# Tuning a nanobody against a TfoX N-terminal domain-containing protein

The target is the TfoX N-terminal domain-containing protein from Rubellimicrobium mesophilum.

Target sequence: MDLAMRDRDLEQRLRADLTTRDGITETTMFGSLAFLLRGNLLACASHEGLLARLGRGNEGWALALPGVTTPMSGTRSMKGWVRLPPGLAADPALRARVLDAATAFVASLPPK

Starting nanobody, numbered sequentially along the chain: QVQLAESGGGLVQAGGSLRLSCAASGRTSSLIIMGWFRQAPGKERDFVAGIYVRTGSTYYADSVKGRFTITRDNYKNTLYLQMDSLKPEDTAVYYCKGFYLPPNSPEVDSVWGQGTLVTVSS

Here is the predicted structure of the unmutated complex.
């Protein structure tokens, strides 16, 4: 029962933020709700917060905030990604700024 | 812009209590994180306690857990630090810090208050 591992409020907030953007699709990946922009992974929501793909070299301003971290995939750091803890991910202005930055980076990638 | 003004510092005996205040003014709706830091003589400015403004979630340095409580009055835009069971090693200048979203920048910015001195005598 991994329903307690999802953050349904964050999922709804991400949908509201992203559904108006052209090319957005959703999928579920390993207990996370994930959003893709034209086939490329953009952002994920889970009980651990918001993961967003800002691109290597673009994440510094977000990492300067207390509690924002580089997420891990096993033992590998996911450089270019940030994780906002739930307390920060709930802030609509910060979330929008992070998602705008992620959208700009991912839109520069070839579609899949 | 956001401005911060601390108050409530003073001299207190070990084991005593003190409450600090940090009044925020200006574009306070842009605040996302507020916190307290302290600087003892000859030391760097160290984190004490913080609060995520939107959710009210709090976090503390290990050295103050169970003794200090951070709260925020959203209506008054005032951050508080209740300090109980004070020790001489808590002696420091205490600073309020705010992180905020400027209106015309993609980046987050921050601001410090002027500091308020807390002296804990043995």
């Amino acid at each position: 029962m991994d329903l307690a591992m999802r953050d349904r409020d964050l999922e709804q907030r991400l949908r509201a933020d992203l559904t108006t953007r052209d090319g957005i699709t959703e999928t579920t990946m390993f207990g996370s709700l994930a959003f893709l922009l034209r086939g490329n992974l953009l952002a994920c929501a889970s009980h651990e917060g918001l993961l967003a793909r800002l691109g290597r070299g673009n994440e510094g301003w977000a990492l300067a905030l207390p509690g924002v971290t580089t997420p891990m995939s096993g033992t590998r750091s996911m450089k270019g990604w940030v994780r906002l803890p739930p307390g920060l991910a709930a802030d609509p202005a910060l979330r929008a700024r992070v998602l705008d930055a992620a959208t700009a980076f991912v839109a520069s990638l070839p579609p899949k | 812009q956001v401005q911060l003004a601390e108050s409530g510092g003073g001299l207190v005996q070990a084991g005593g209590s003190l409450r600090l205040s940090c009044a925020a003014s200006g574009r306070t709706s842009s605040l996302i994180i507020m916190g307290w830091f302290r600087q003892a003589p000859g030391k760097e400015r160290d984190f004490v306690a913080g609060i995520y403004v939107r959710t009210g979630s709090t976090y503390y340095a290990d050295s103050v857990k169970g003794r200090f409580t951070i709260t925020r009055d959203n209506y008054k835009n005032t951050l508080y630090l209740q300090m109980d069971s004070l020790k001489p090693e808590d002696t420091a200048v205490y600073y309020c810090k705010g992180f905020y979203l400027p209106p015309n920048s993609p980046e987050v910015d921050s601001v410090w208050g002027q500091g308020t001195l807390v002296t804990v005598s043995s």

Every structure and outcome here is a prediction, and none comes from measurement.

## Y52W + P106Y

Variant Y52W + P106Y is predicted to behave as a severely compromised binder next to the starting design, our first reference. In the reference, the binder's Tyr52 in CDR2 rests against target Pro85, Gly87 and Leu88, while its Pro106 in CDR3 only grazes target Trp61 and Arg97. The variant has no reliable binding pose. Tryptophan may be too bulky, or losing proline may loosen CDR3, but the two effects cannot be separated.

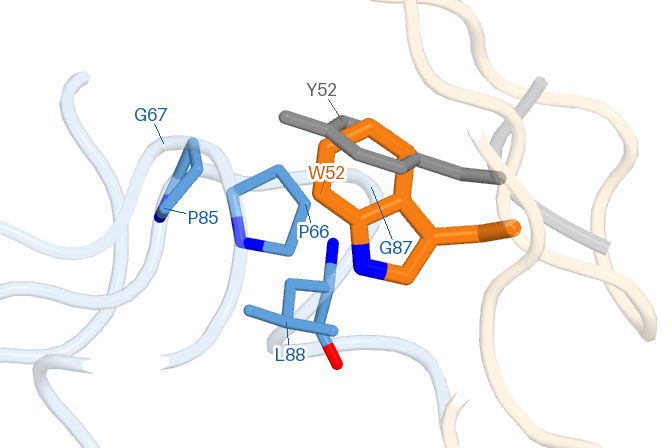
Y52W, with the old side chain in gray, the new one in orange and target residues, including Pro85, Gly87 and Leu88, in blue. Each close-up shows one of several predicted models, with close polar atoms joined by dashes; the discussion ignores those that don't recur across predictions.

## L101M

Next is the L101M variant, whose predicted binding is far weaker than that of the reference. The binder's Leu101, in CDR3, sits against Ala93 and Arg97 on a target helix, and with methionine no convincing complex forms. Both side chains are hydrophobic, so leucine's branched, less flexible shape may be what matters.

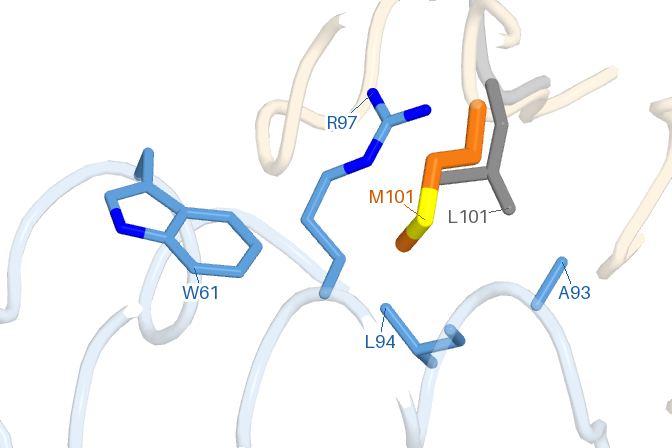
L101M laid onto the earlier design's pose, beside target Trp61, Ala93, Leu94 and Arg97.

## T55V

Carrying T55V, the binder is expected to bind better than the reference. This CDR2 position touches target Gly87 both before and after the substitution. Valine has roughly threonine's shape, with a methyl in place of the hydroxyl, and probably suits a spot where the target's glycine offers no polar side chain. T55V is kept, making this the new reference.

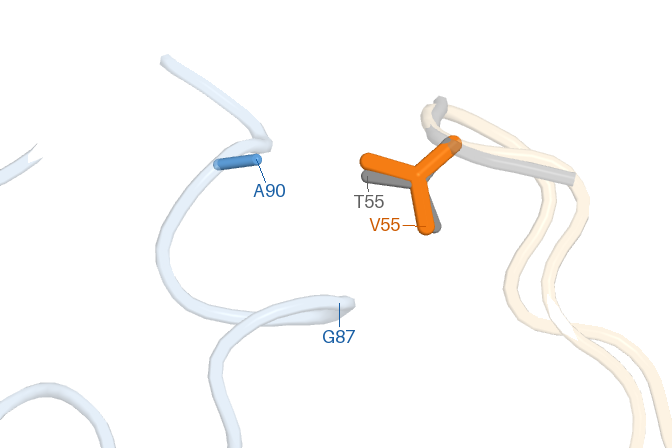
T55V beside target Gly87 and Ala90.

## S57T + L101F

Model output for S57T + L101F: greatly impaired binding. In the reference, binder Ser57 in CDR2 skims target Gly87, and binder Leu101 nestles against target Ala93, Leu94 and Arg97. The variant cannot be placed with confidence. A rigid phenyl ring may fit that helix poorly, though this pair alone cannot assign blame.

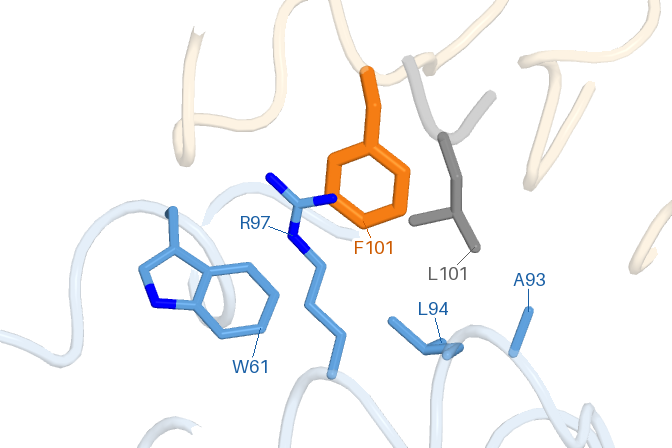
L101F beside target Trp61, Ala93, Leu94 and Arg97.

## F99Y

Honestly, the F99Y variant looks like a wash in the prediction. Either ring at this CDR3 position lies against target Leu65 and Pro66, so the added hydroxyl seems tolerated. The binder's Tyr52 also gains a hydrogen bond to the backbone of target Pro66, without any clear benefit. The reference keeps Phe99.

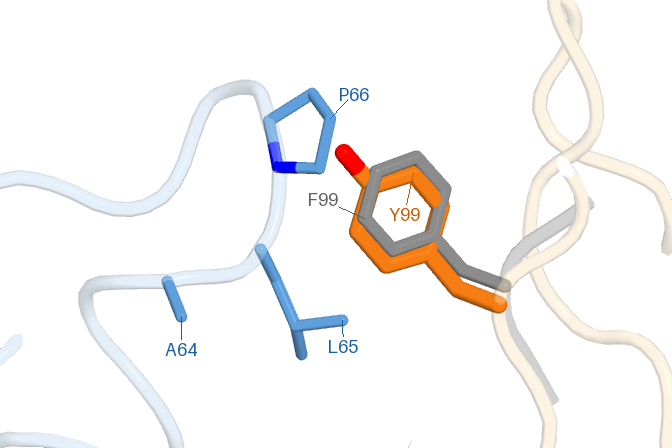
F99Y beside target Ala64, Leu65 and Pro66.

## L101S + P106Y

Predicted affinity following L101S + P106Y turns out much lower. Binder Leu101 covers target Ala93, Leu94 and Arg97 in the reference, whereas binder Pro106 hardly reaches the target. No dependable pose emerges for the variant. Small, polar serine would plausibly leave that helix uncovered, and the proline substitution may add to the cost.

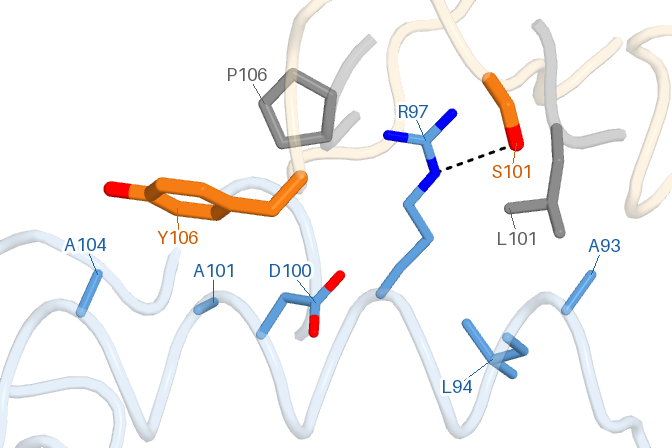
L101S and P106Y, with target residues including Ala93, Leu94, Arg97 and Asp100.

## Y52K

Variant Y52K behaves as a badly compromised binder in the model. The ring of binder Tyr52 offers a broad face to target Pro85, Gly87 and Leu88, and with lysine there is no trustworthy pose. A flexible, charged chain is probably a poor substitute on this largely nonpolar patch.

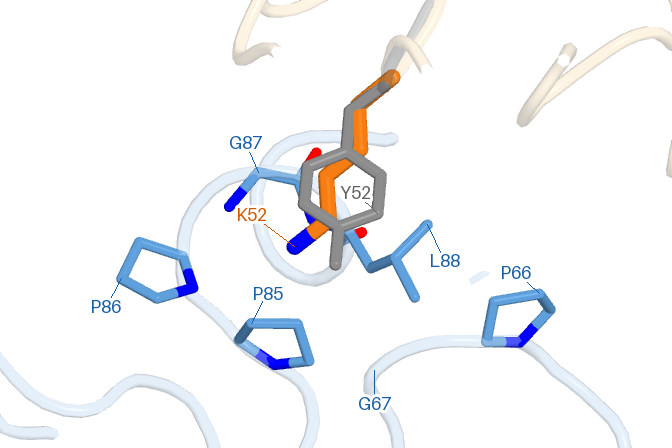
Y52K laid onto the earlier design's pose, near target Pro66, Pro85, Gly87 and Leu88.

## F99L + L101D

For the F99L + L101D variant, computed binding is far weaker than that of the reference. Both substitutions alter CDR3 contacts: binder Phe99 with target Leu65 and Pro66, and binder Leu101 with target Ala93, Leu94 and Arg97. The new pose is uncertain. Aspartate might look like a partner for the target's arginine, but any attraction seems outweighed, perhaps by lost hydrophobic contact at one or both positions.

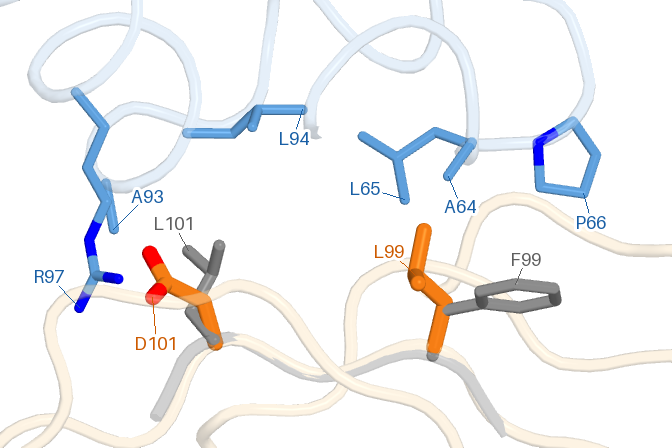
F99L and L101D laid onto the earlier design's pose, near target Leu65, Pro66, Ala93, Leu94 and Arg97.

## Y52A + P102I

Carrying Y52A + P102I, the binder is predicted to bind worse than the reference. Alanine at binder position 52 loses target Pro85 and only brushes Gly87 and Leu88. In CDR3, Ile102 preserves proline's backbone hydrogen bond to target Arg97.

Binder Phe47 and Tyr59 pick up contacts with target Pro66 and Pro85, respectively, but these do not make up the difference. The missing ring is the likelier cause, although the substitutions are not tested separately.

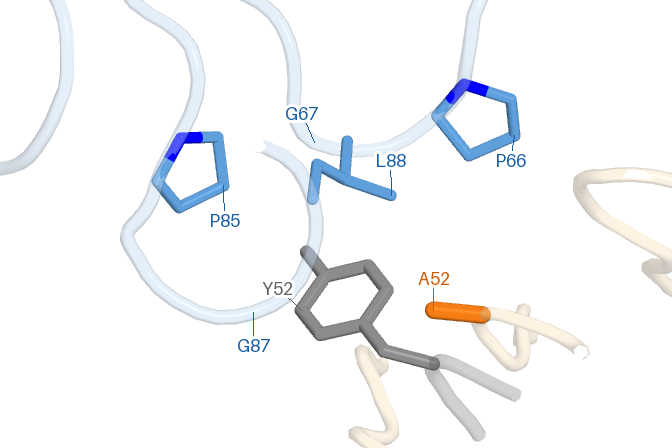
Y52A near target Pro66, Pro85, Gly87 and Leu88.

## V55L + E107G

Model output for V55L + E107G: greatly improved binding. The longer leucine at binder position 55 keeps the contact with target Gly87 and reaches Ala90 too. In CDR3, Gly107 gives up glutamate's contact with target Trp61 but retains the backbone hydrogen bond to target Arg97. Binder Tyr52 gains a hydrogen bond to the backbone of target Pro66.

Extra hydrophobic reach may help, and glycine may let the loop settle more comfortably, but neither can take the credit alone. Both substitutions enter the reference.

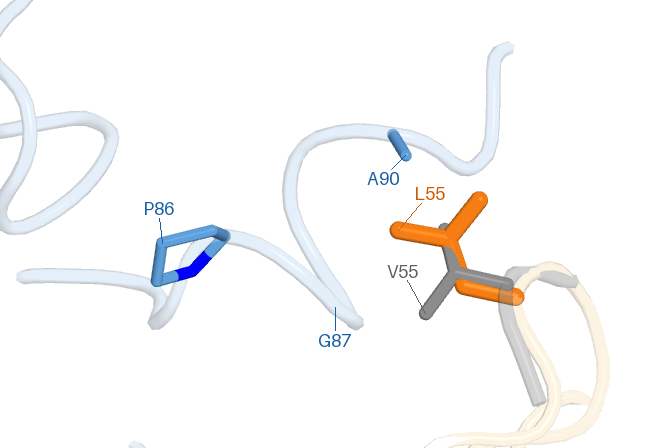
V55L beside target Pro86, Gly87 and Ala90.

## S57T + S110D

The S57T + S110D variant looks like an improvement in predicted binding. Binder Thr57, like serine before it, makes only glancing contact with target Gly87, and binder position 110 in CDR3 has no lasting contact in either form. The contacts do not explain the gain. Both substitutions are carried forward.

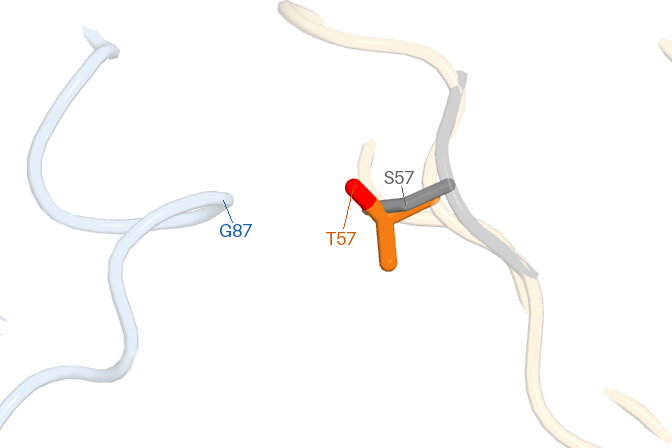
S57T beside target Gly87.

## V108L

Computed affinity following V108L turns out much lower. The binder's Val108, in CDR3, touches both Trp61 and Leu65 of the target, while leucine keeps only Trp61. Over in CDR2, Tyr52 loses its hydrogen bond to target Pro66, and Arg54 loses contact with target Ala90. The longer side chain may fit badly enough to disturb distant parts of the interface.

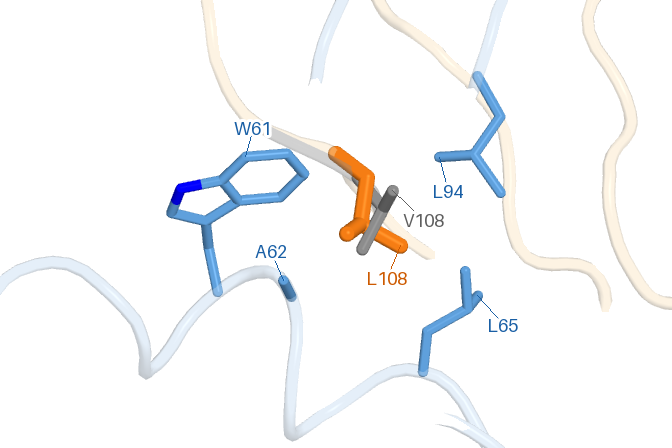
V108L beside target Trp61, Ala62, Leu65 and Leu94.

## Y52D

Variant Y52D is modelled as a severely compromised binder. In the reference, binder Tyr52 both lies against target Pro85, Gly87 and Leu88 and hydrogen-bonds to the backbone of target Pro66. Aspartate yields no credible pose. It is probably too short for either job, and its charge would be costly to bury.

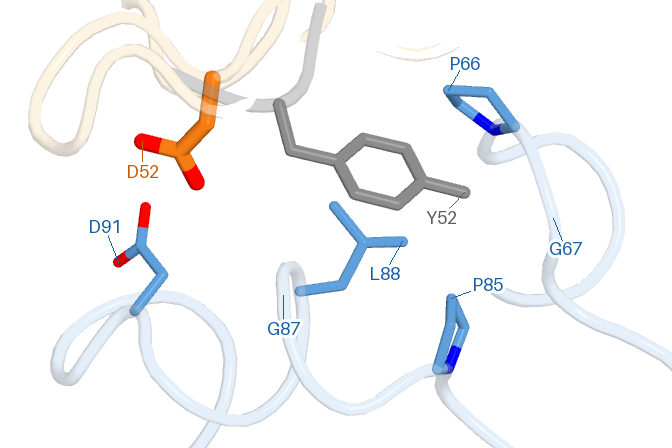
Y52D near target Pro66, Pro85, Gly87, Leu88 and Asp91.

## I32S + L55D

Here the variant is I32S + L55D, and its predicted binding is far weaker than that of the reference. Binder Ile32 in CDR1 normally meets target Leu65 and Leu94, and binder Leu55 now leans on target Ala90. With both made polar, the binder finds no clear placement. Lost hydrophobic contact is a reasonable explanation, though each site's share is unknown.

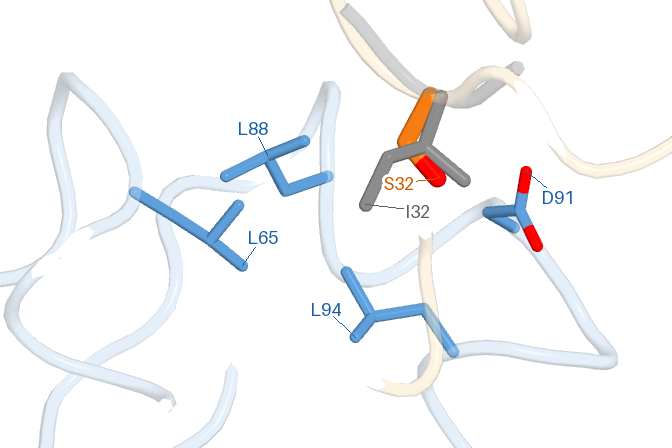
I32S laid onto the earlier design's pose, beside target Leu65, Leu88, Asp91 and Leu94.

## L101F + G107E

Carrying L101F + G107E, the binder is expected to bind much worse than the reference. Binder Leu101 fits against target Ala93, Leu94 and Arg97, and the backbone of binder Gly107 bonds to that arginine. The variant has no reliable pose to compare. Earlier designs dock with glutamate at position 107, so suspicion falls mainly on the phenylalanine.

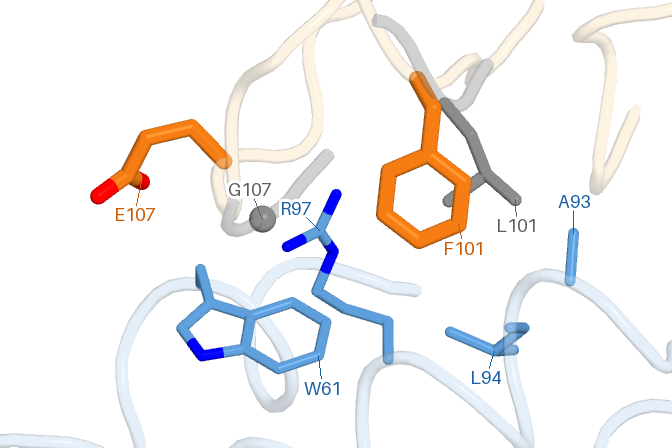
L101F and G107E beside target Trp61, Ala93, Leu94 and Arg97.

## L101E

Model output for L101E: greatly impaired binding. Glutamate stays in contact with target Arg97 but loses Ala93 and Leu94, and the binder shifts. Its Ile32 parts from target Leu65, and its Ile33 from target Pro66 and Leu88.

Binder Phe47, Tyr52 and Leu55 find new contacts with target Pro66, Leu94 and Asp91, respectively, without rescuing the design. This suggests that leucine's nonpolar fit helps hold the whole binder in place.

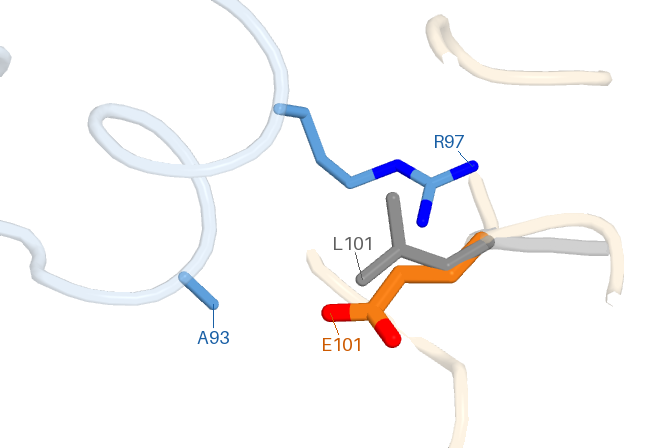
L101E beside target Ala93 and Arg97, with the old binder laid onto the new pose.

## I32V + L101D

Honestly, the I32V + L101D variant looks like a big step backward in the prediction. Valine trims the binder side chain facing target Leu65 and Leu94, while aspartate replaces the leucine facing target Ala93, Leu94 and Arg97. No convincing complex results. Aspartate is the likelier culprit given the other substitutions at that position, but I32V is never tested alone.

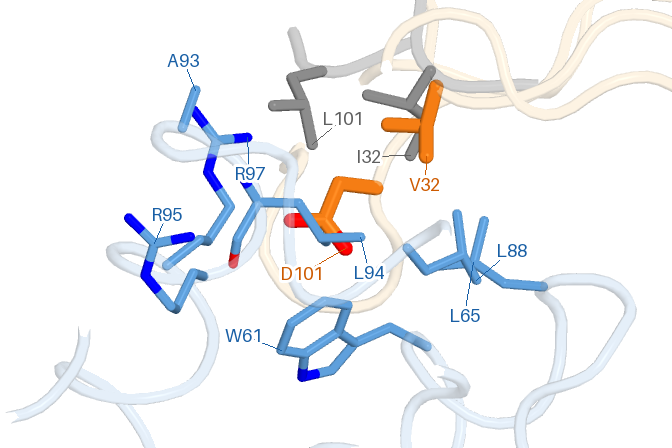
I32V and L101D laid onto the earlier design's pose, near target Leu65, Ala93, Leu94 and Arg97.

## The final design

The best design is the reference established by S57T + S110D. It differs from the start by T55L + S57T + E107G + S110D and is predicted to bind far better, with a confidently modelled interface.

Final sequence: QVQLAESGGGLVQAGGSLRLSCAASGRTSSLIIMGWFRQAPGKERDFVAGIYVRLGTTYYADSVKGRFTITRDNYKNTLYLQMDSLKPEDTAVYYCKGFYLPPNSPGVDDVWGQGTLVTVSS

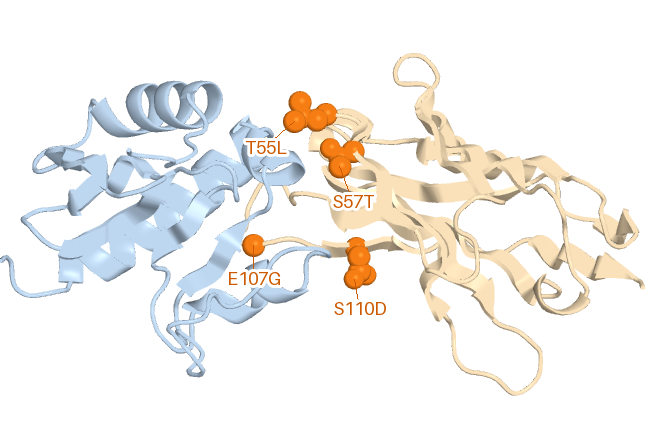
The whole final complex, with the target in pale blue, the binder in pale orange and side chains that differ from the start as orange spheres.

## What this target wants

The predictions favor a binder that covers the target's hydrophobic surface around Trp61, Leu65, Pro66, Leu88 and Leu94 with closely fitting side chains. The clearest preferences in the binder are leucine at 101, against the target helix bearing Ala93, Leu94 and Arg97; tyrosine at 52, supplying both a ring and a hydrogen bond; and compact valine at 108. Binder Ile32, Ile33 and Phe99 complete the nonpolar face, with tyrosine about equally acceptable at 99.

Target Arg97 is held through the binder's backbone at positions 102, 105 and 107, which requires no acidic side chain. At binder position 55, valine is favored over threonine, and leucine does better still when paired with glycine at 107. Binder Thr57 and Asp110 are favored as a pair, for reasons the contacts do not reveal.

The predictions argue against charge at binder positions 52 and 101, and, less directly, against shrinking 52 or making 32 and 55 polar together. Tyrosine at 106 appears only alongside other suspect substitutions, so its own effect is unknown. Even the mild-looking L101M and V108L are heavily disfavored, which suggests that a hydrophobic side chain suits this surface only when its shape fits too.